# Mutating a nanobody against LptC

The target was LptC, the LPS export ABC transporter periplasmic protein from Pseudomonadota.

Target sequence: MFKFFFKLTLLLFLTTGSYLAYLSTNQLEIETSLDSSEKIYSLKNAEFFGSDPDGKLTYKVFSKKAKTESGNSQIILEQVELKYYSDELNDWKISSEKGEMYDDANLLVLSGNVVIKNSSTLRPSLIETEYIEINPNKMTIATNKEVTITLNNNTIEAVGFNATLEKNQIKFRTRNAPISVD

Starting nanobody, numbered sequentially: QVQLQESGGGLVQPGGSLRLSCAASGFTFSDYPMNWVRQAPGEGREWVSSISAAGSTTYYADSVKGRFTIARDNVKNTLYLLMDSLKSDDTAVYYCARSNILLRRRPSAALSWGQGTQVTVSS

All structures and binding outcomes here were computed rather than measured.

## Trial 1: S52T and I101R

With S52T in CDR2 and I101R in CDR3, the modelled interface improved. Threonine kept serine's hydrogen bond to target E133 and, with its extra methyl group, packed against target L107 and E133. Isoleucine had rested on target Q74; the longer arginine also reached I76 and formed a salt bridge with E100. Either mutation could explain the gain, and both were carried forward.

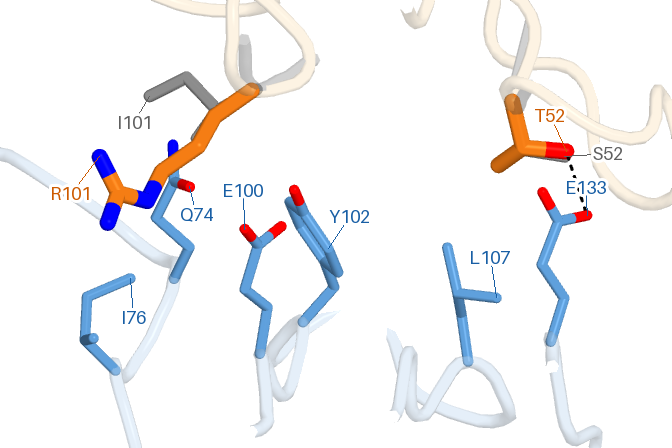
S52T and I101R near target Q74, I76, E100, L107 and E133, with old side chains in gray, new ones in orange and target residues in blue. Each close-up shows one of several predicted models, with close polar atoms joined by dashes; the discussion ignores those that don't recur across predictions.

## Trial 2: R101G and R105P

The CDR3 pair R101G and R105P was predicted to bind worse than the best design so far and was dropped. Glycine gave up arginine's packing and its salt bridge to target E100, while binder L103 replaced L102 against target Y102. Position 105 had no stable contact before or after. The lost salt bridge is a plausible cause, although glycine and proline can also reshape a loop.

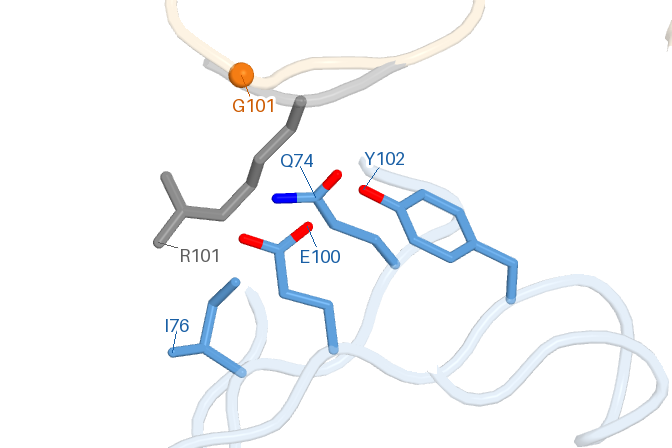
R101G beside target Q74, I76, E100 and Y102.

## Trial 3: S30D

S30D in CDR1 left predicted binding essentially unchanged and was not adopted. Aspartate preserved the packing and backbone hydrogen bond with target N144 and added a salt bridge to K145. However, binder A53 lost its backbone hydrogen bond to target N144, which may have offset the gain.

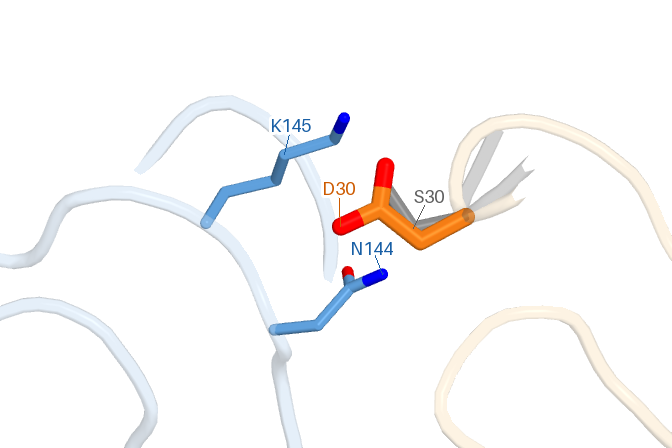
S30D beside target N144 and K145.

## Trial 4: S30H and T57F

Combining S30H with T57F in CDR2 was expected to hurt binding badly, and the pair was discarded. The original residues had touched target N144 and L107, respectively. The variant could not be placed reliably on the target, so crowding by the larger rings is only a possible explanation.

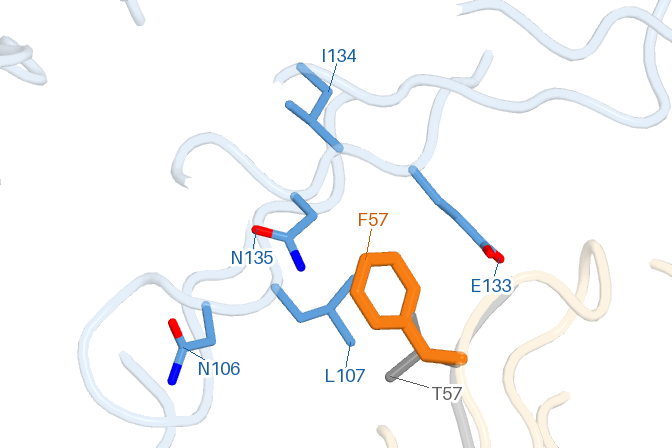
T57F with target N106, L107, E133 and N135.

## Trial 5: Y59F and R106L

The modelled interface deteriorated with Y59F in CDR2 and R106L in CDR3, so neither was kept. Tyrosine had only grazed target Y102 and L107, whereas phenylalanine settled against A105. Leucine could not replace arginine's salt bridges to target E38 and E69, and binder R101 also lost its bridge to target E100. New hydrogen bonds elsewhere apparently did not make up for these charge pairs.

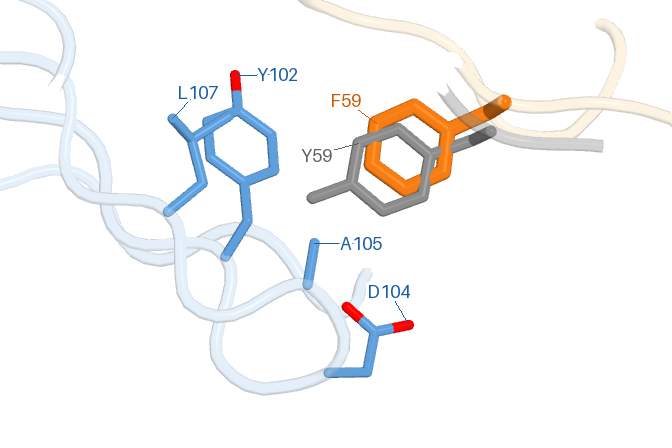
Y59F near target Y102, D104, A105 and L107.

## Trial 6: R104M

R104M in CDR3 was predicted to bind better and joined the best design so far. Arginine had made only glancing contact with target S73 and D103, and methionine found no lasting partner. The contacts do not explain this gain.

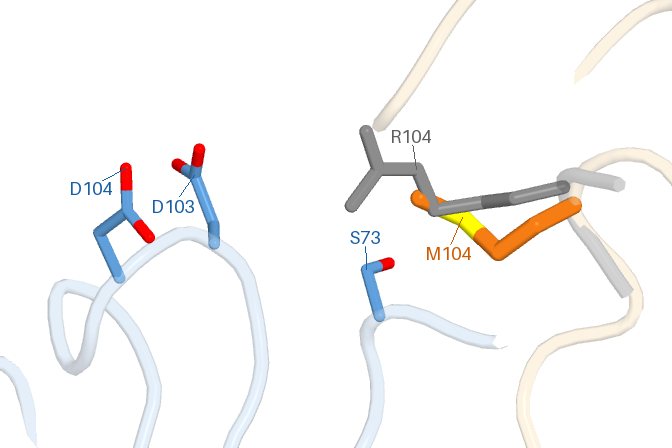
R104M near target S73, D103 and D104.

## Trial 7: T52K

T52K made predicted binding far worse and was rejected. Threonine had fitted against target L107 while hydrogen bonding to E133; with lysine, no reliable binding arrangement emerged. A positive charge might seem a natural match for the glutamate, but lysine was probably too long for this space.

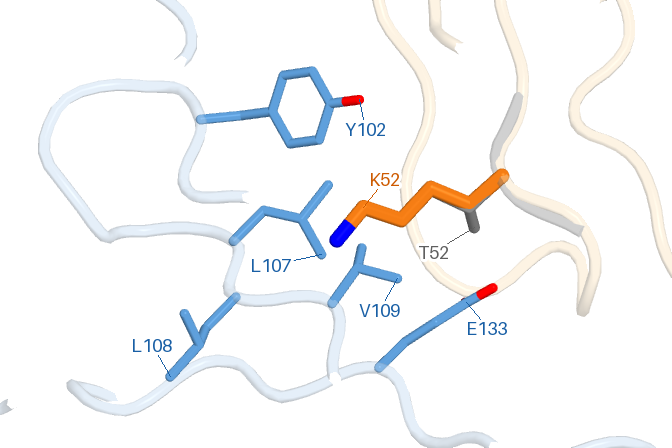
T52K laid onto the earlier design's pose, with target Y102, L107, V109 and E133.

## Trial 8: L102T

After L102T in CDR3, the modelled interface deteriorated sharply, so leucine stayed. The smaller, more polar threonine lost the packing against target Y102, and the nanobody shifted. Binder T52, R101 and R106 lost contacts with target L107, I76 and E69, respectively. Leucine's hydrophobic contact therefore seemed to help position the wider interface.

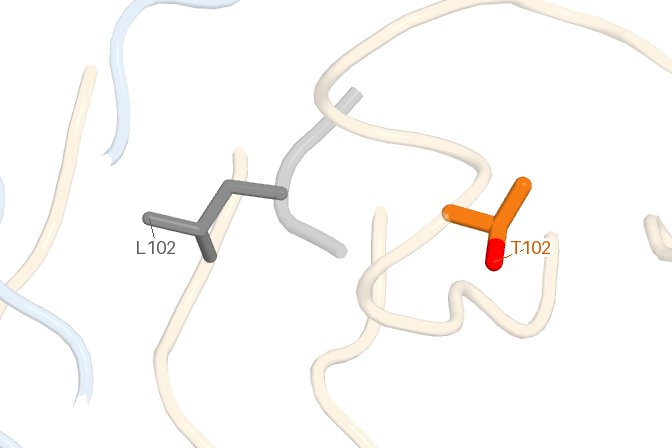
L102T, with the old binder laid onto the new pose.

## Trial 9: S30H and Y59M

Together, S30H and Y59M made little difference to predicted binding and were not retained. Histidine kept the backbone hydrogen bond to target N144 and packed against it. Methionine traded tyrosine's contacts with target D103 and L107 for one with A105. Since histidine was tolerated here, T57F became the likelier cause of the decline in trial 4, though it was never tested alone.

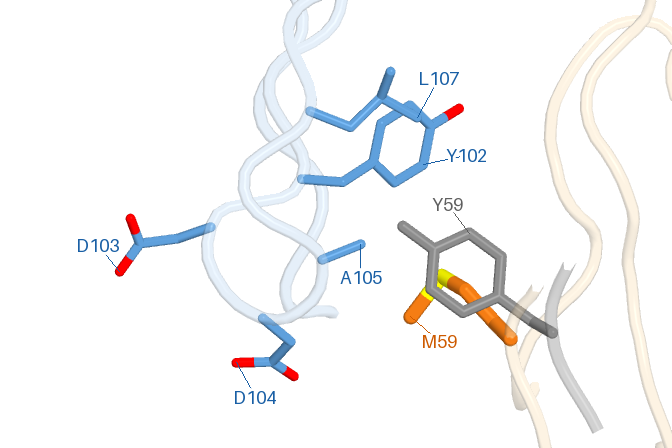
Y59M near target D103, A105 and L107.

## Trial 10: T52R and A53V

The neighboring CDR2 mutations T52R and A53V were expected to hurt greatly and were set aside. Previously, threonine had engaged target L107 and E133, while alanine lay against target Y131 and made backbone hydrogen bonds to E133 and N144. The variant's placement was too uncertain to assign contacts. A long side chain at position 52 echoed T52K, but valine may also have contributed.

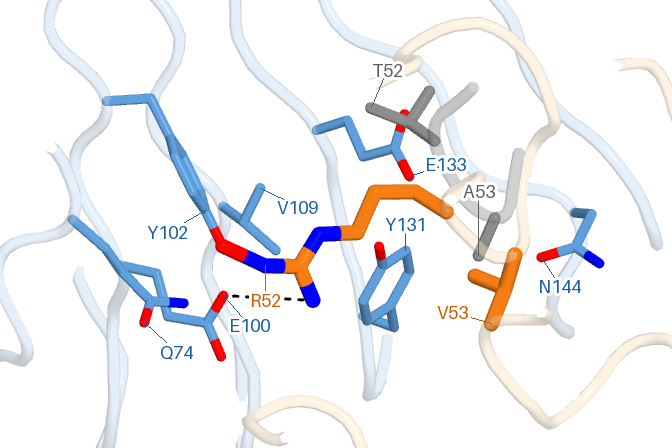
T52R and A53V with target Y102, Y131, E133 and N144.

## Trial 11: Y59L

Predicted binding stayed about level with Y59L, and tyrosine remained. Leucine lost the packing on target D103 and L107, binder A54 lost its contact with target N144, and binder R106 lost its bridge to target E69. These contacts appeared dispensable in this design.

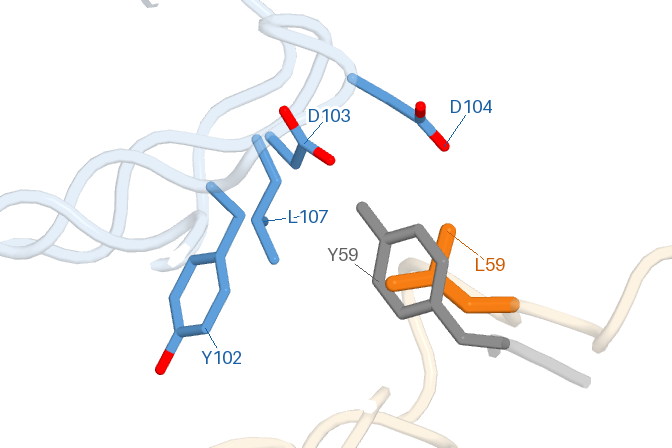
Y59L near target Y102, D103, D104 and L107.

## Trial 12: S56Y

The CDR2 variant S56Y was predicted to bind much worse and was abandoned. Serine had held target E133 through packing and through backbone and side-chain hydrogen bonds. Tyrosine instead lay against target A142 and N162, while binder T52 and A54 lost packing on target L107 and E133, respectively. The ring's new contacts seemed a poor substitute for the compact polar fit around the glutamate.

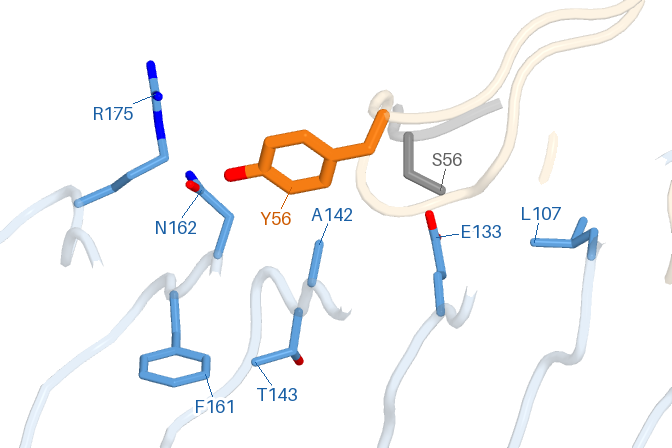
S56Y with target L107, E133, A142 and N162.

## Trial 13: S30D and A53N

Pairing S30D with A53N improved the modelled interface, and both entered the best design so far. Aspartate added packing and a hydrogen bond with target N144, plus a salt bridge to K145. Asparagine lost alanine's backbone bond to target N144 but kept the one to E133, and it hydrogen bonded to Y131 while still resting against it. S30D alone had been neutral in an earlier design, suggesting that A53N or the combination mattered.

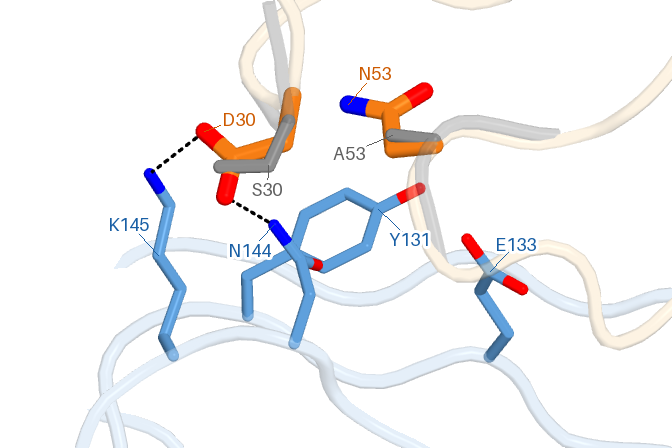
S30D and A53N with target Y131, E133, N144 and K145.

## Trial 14: A54R and T57Q

Predicted binding fell steeply with A54R and T57Q in CDR2, and neither was carried forward. Alanine had made a backbone hydrogen bond to target E133 and nestled against T143 and N144, while threonine touched target L107. No trustworthy complex emerged for the variant. Either longer side chain may have overcrowded the loop.

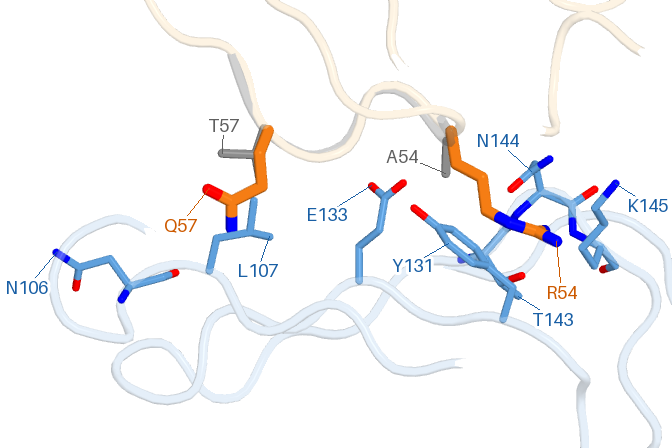
A54R and T57Q laid onto the earlier design's pose, with target L107, E133, T143 and N144.

## Trial 15: T52H

T52H caused a large deterioration in the modelled interface, so threonine was retained. Histidine packed against target Y102 and L107 but lost the hydrogen bond to E133. The nanobody moved, breaking binder N53's hydrogen bond to target Y131 and binder R101's contact with target I76. As with lysine and arginine, excess size was the likely problem.

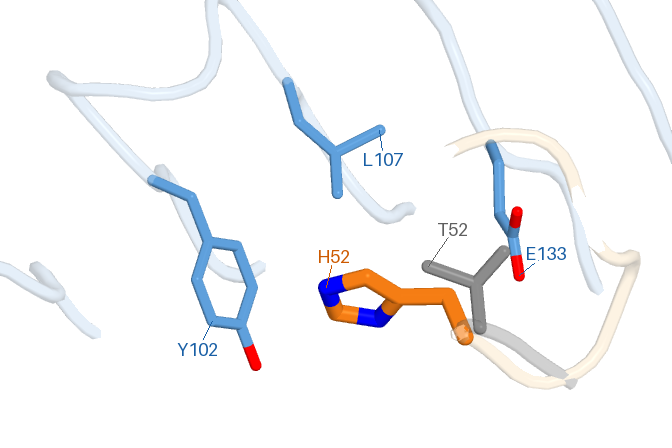
T52H beside target Y102, L107 and E133.

## The final design

The overall best design came from trial 13 and carried S30D, S52T, A53N, I101R and R104M. It was predicted to bind far better than the starting nanobody, with a confidently modelled interface.

Final sequence: QVQLQESGGGLVQPGGSLRLSCAASGFTFDDYPMNWVRQAPGEGREWVSSITNAGSTTYYADSVKGRFTIARDNVKNTLYLLMDSLKSDDTAVYYCARSNRLLMRRPSAALSWGQGTQVTVSS

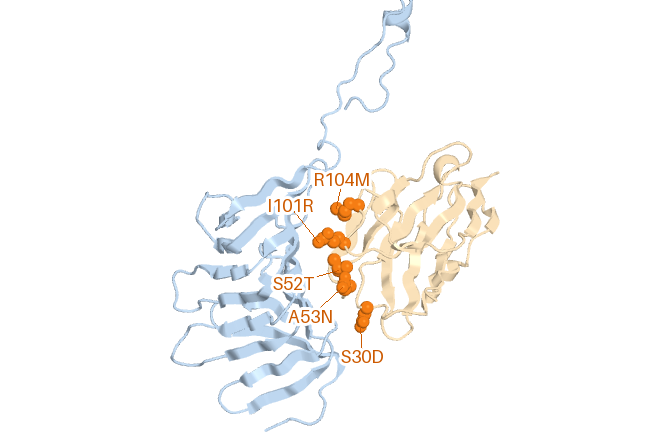
The final complex, with the target in pale blue, the binder in pale orange and side chains that differ from the start as orange spheres.

## What LptC wants from a binder

The predictions favored a compact CDR2 around target E133. Binder T52 and S56 supplied small hydroxyl side chains, supported by backbone hydrogen bonds from positions 53, 54 and 56. Binder N53 added a polar partner for target Y131, while binder T52 and T57 covered target L107.

In CDR3, they favored a long, positive side chain at 101 for target E100 and a hydrophobic leucine at 102 for target Y102. Methionine was preferred to arginine at 104 for no evident reason. In CDR1, acidic D30 and D31 paired with target K145, although S30D alone brought no gain. Binder position 59 was comparatively tolerant.

The predictions argued mainly against bulk at binder positions 52 and 56 and against a small polar residue at 102. Paired mutations also suggested, less firmly, that positions 54 and 57 should stay small and that R101 and R106 should be preserved.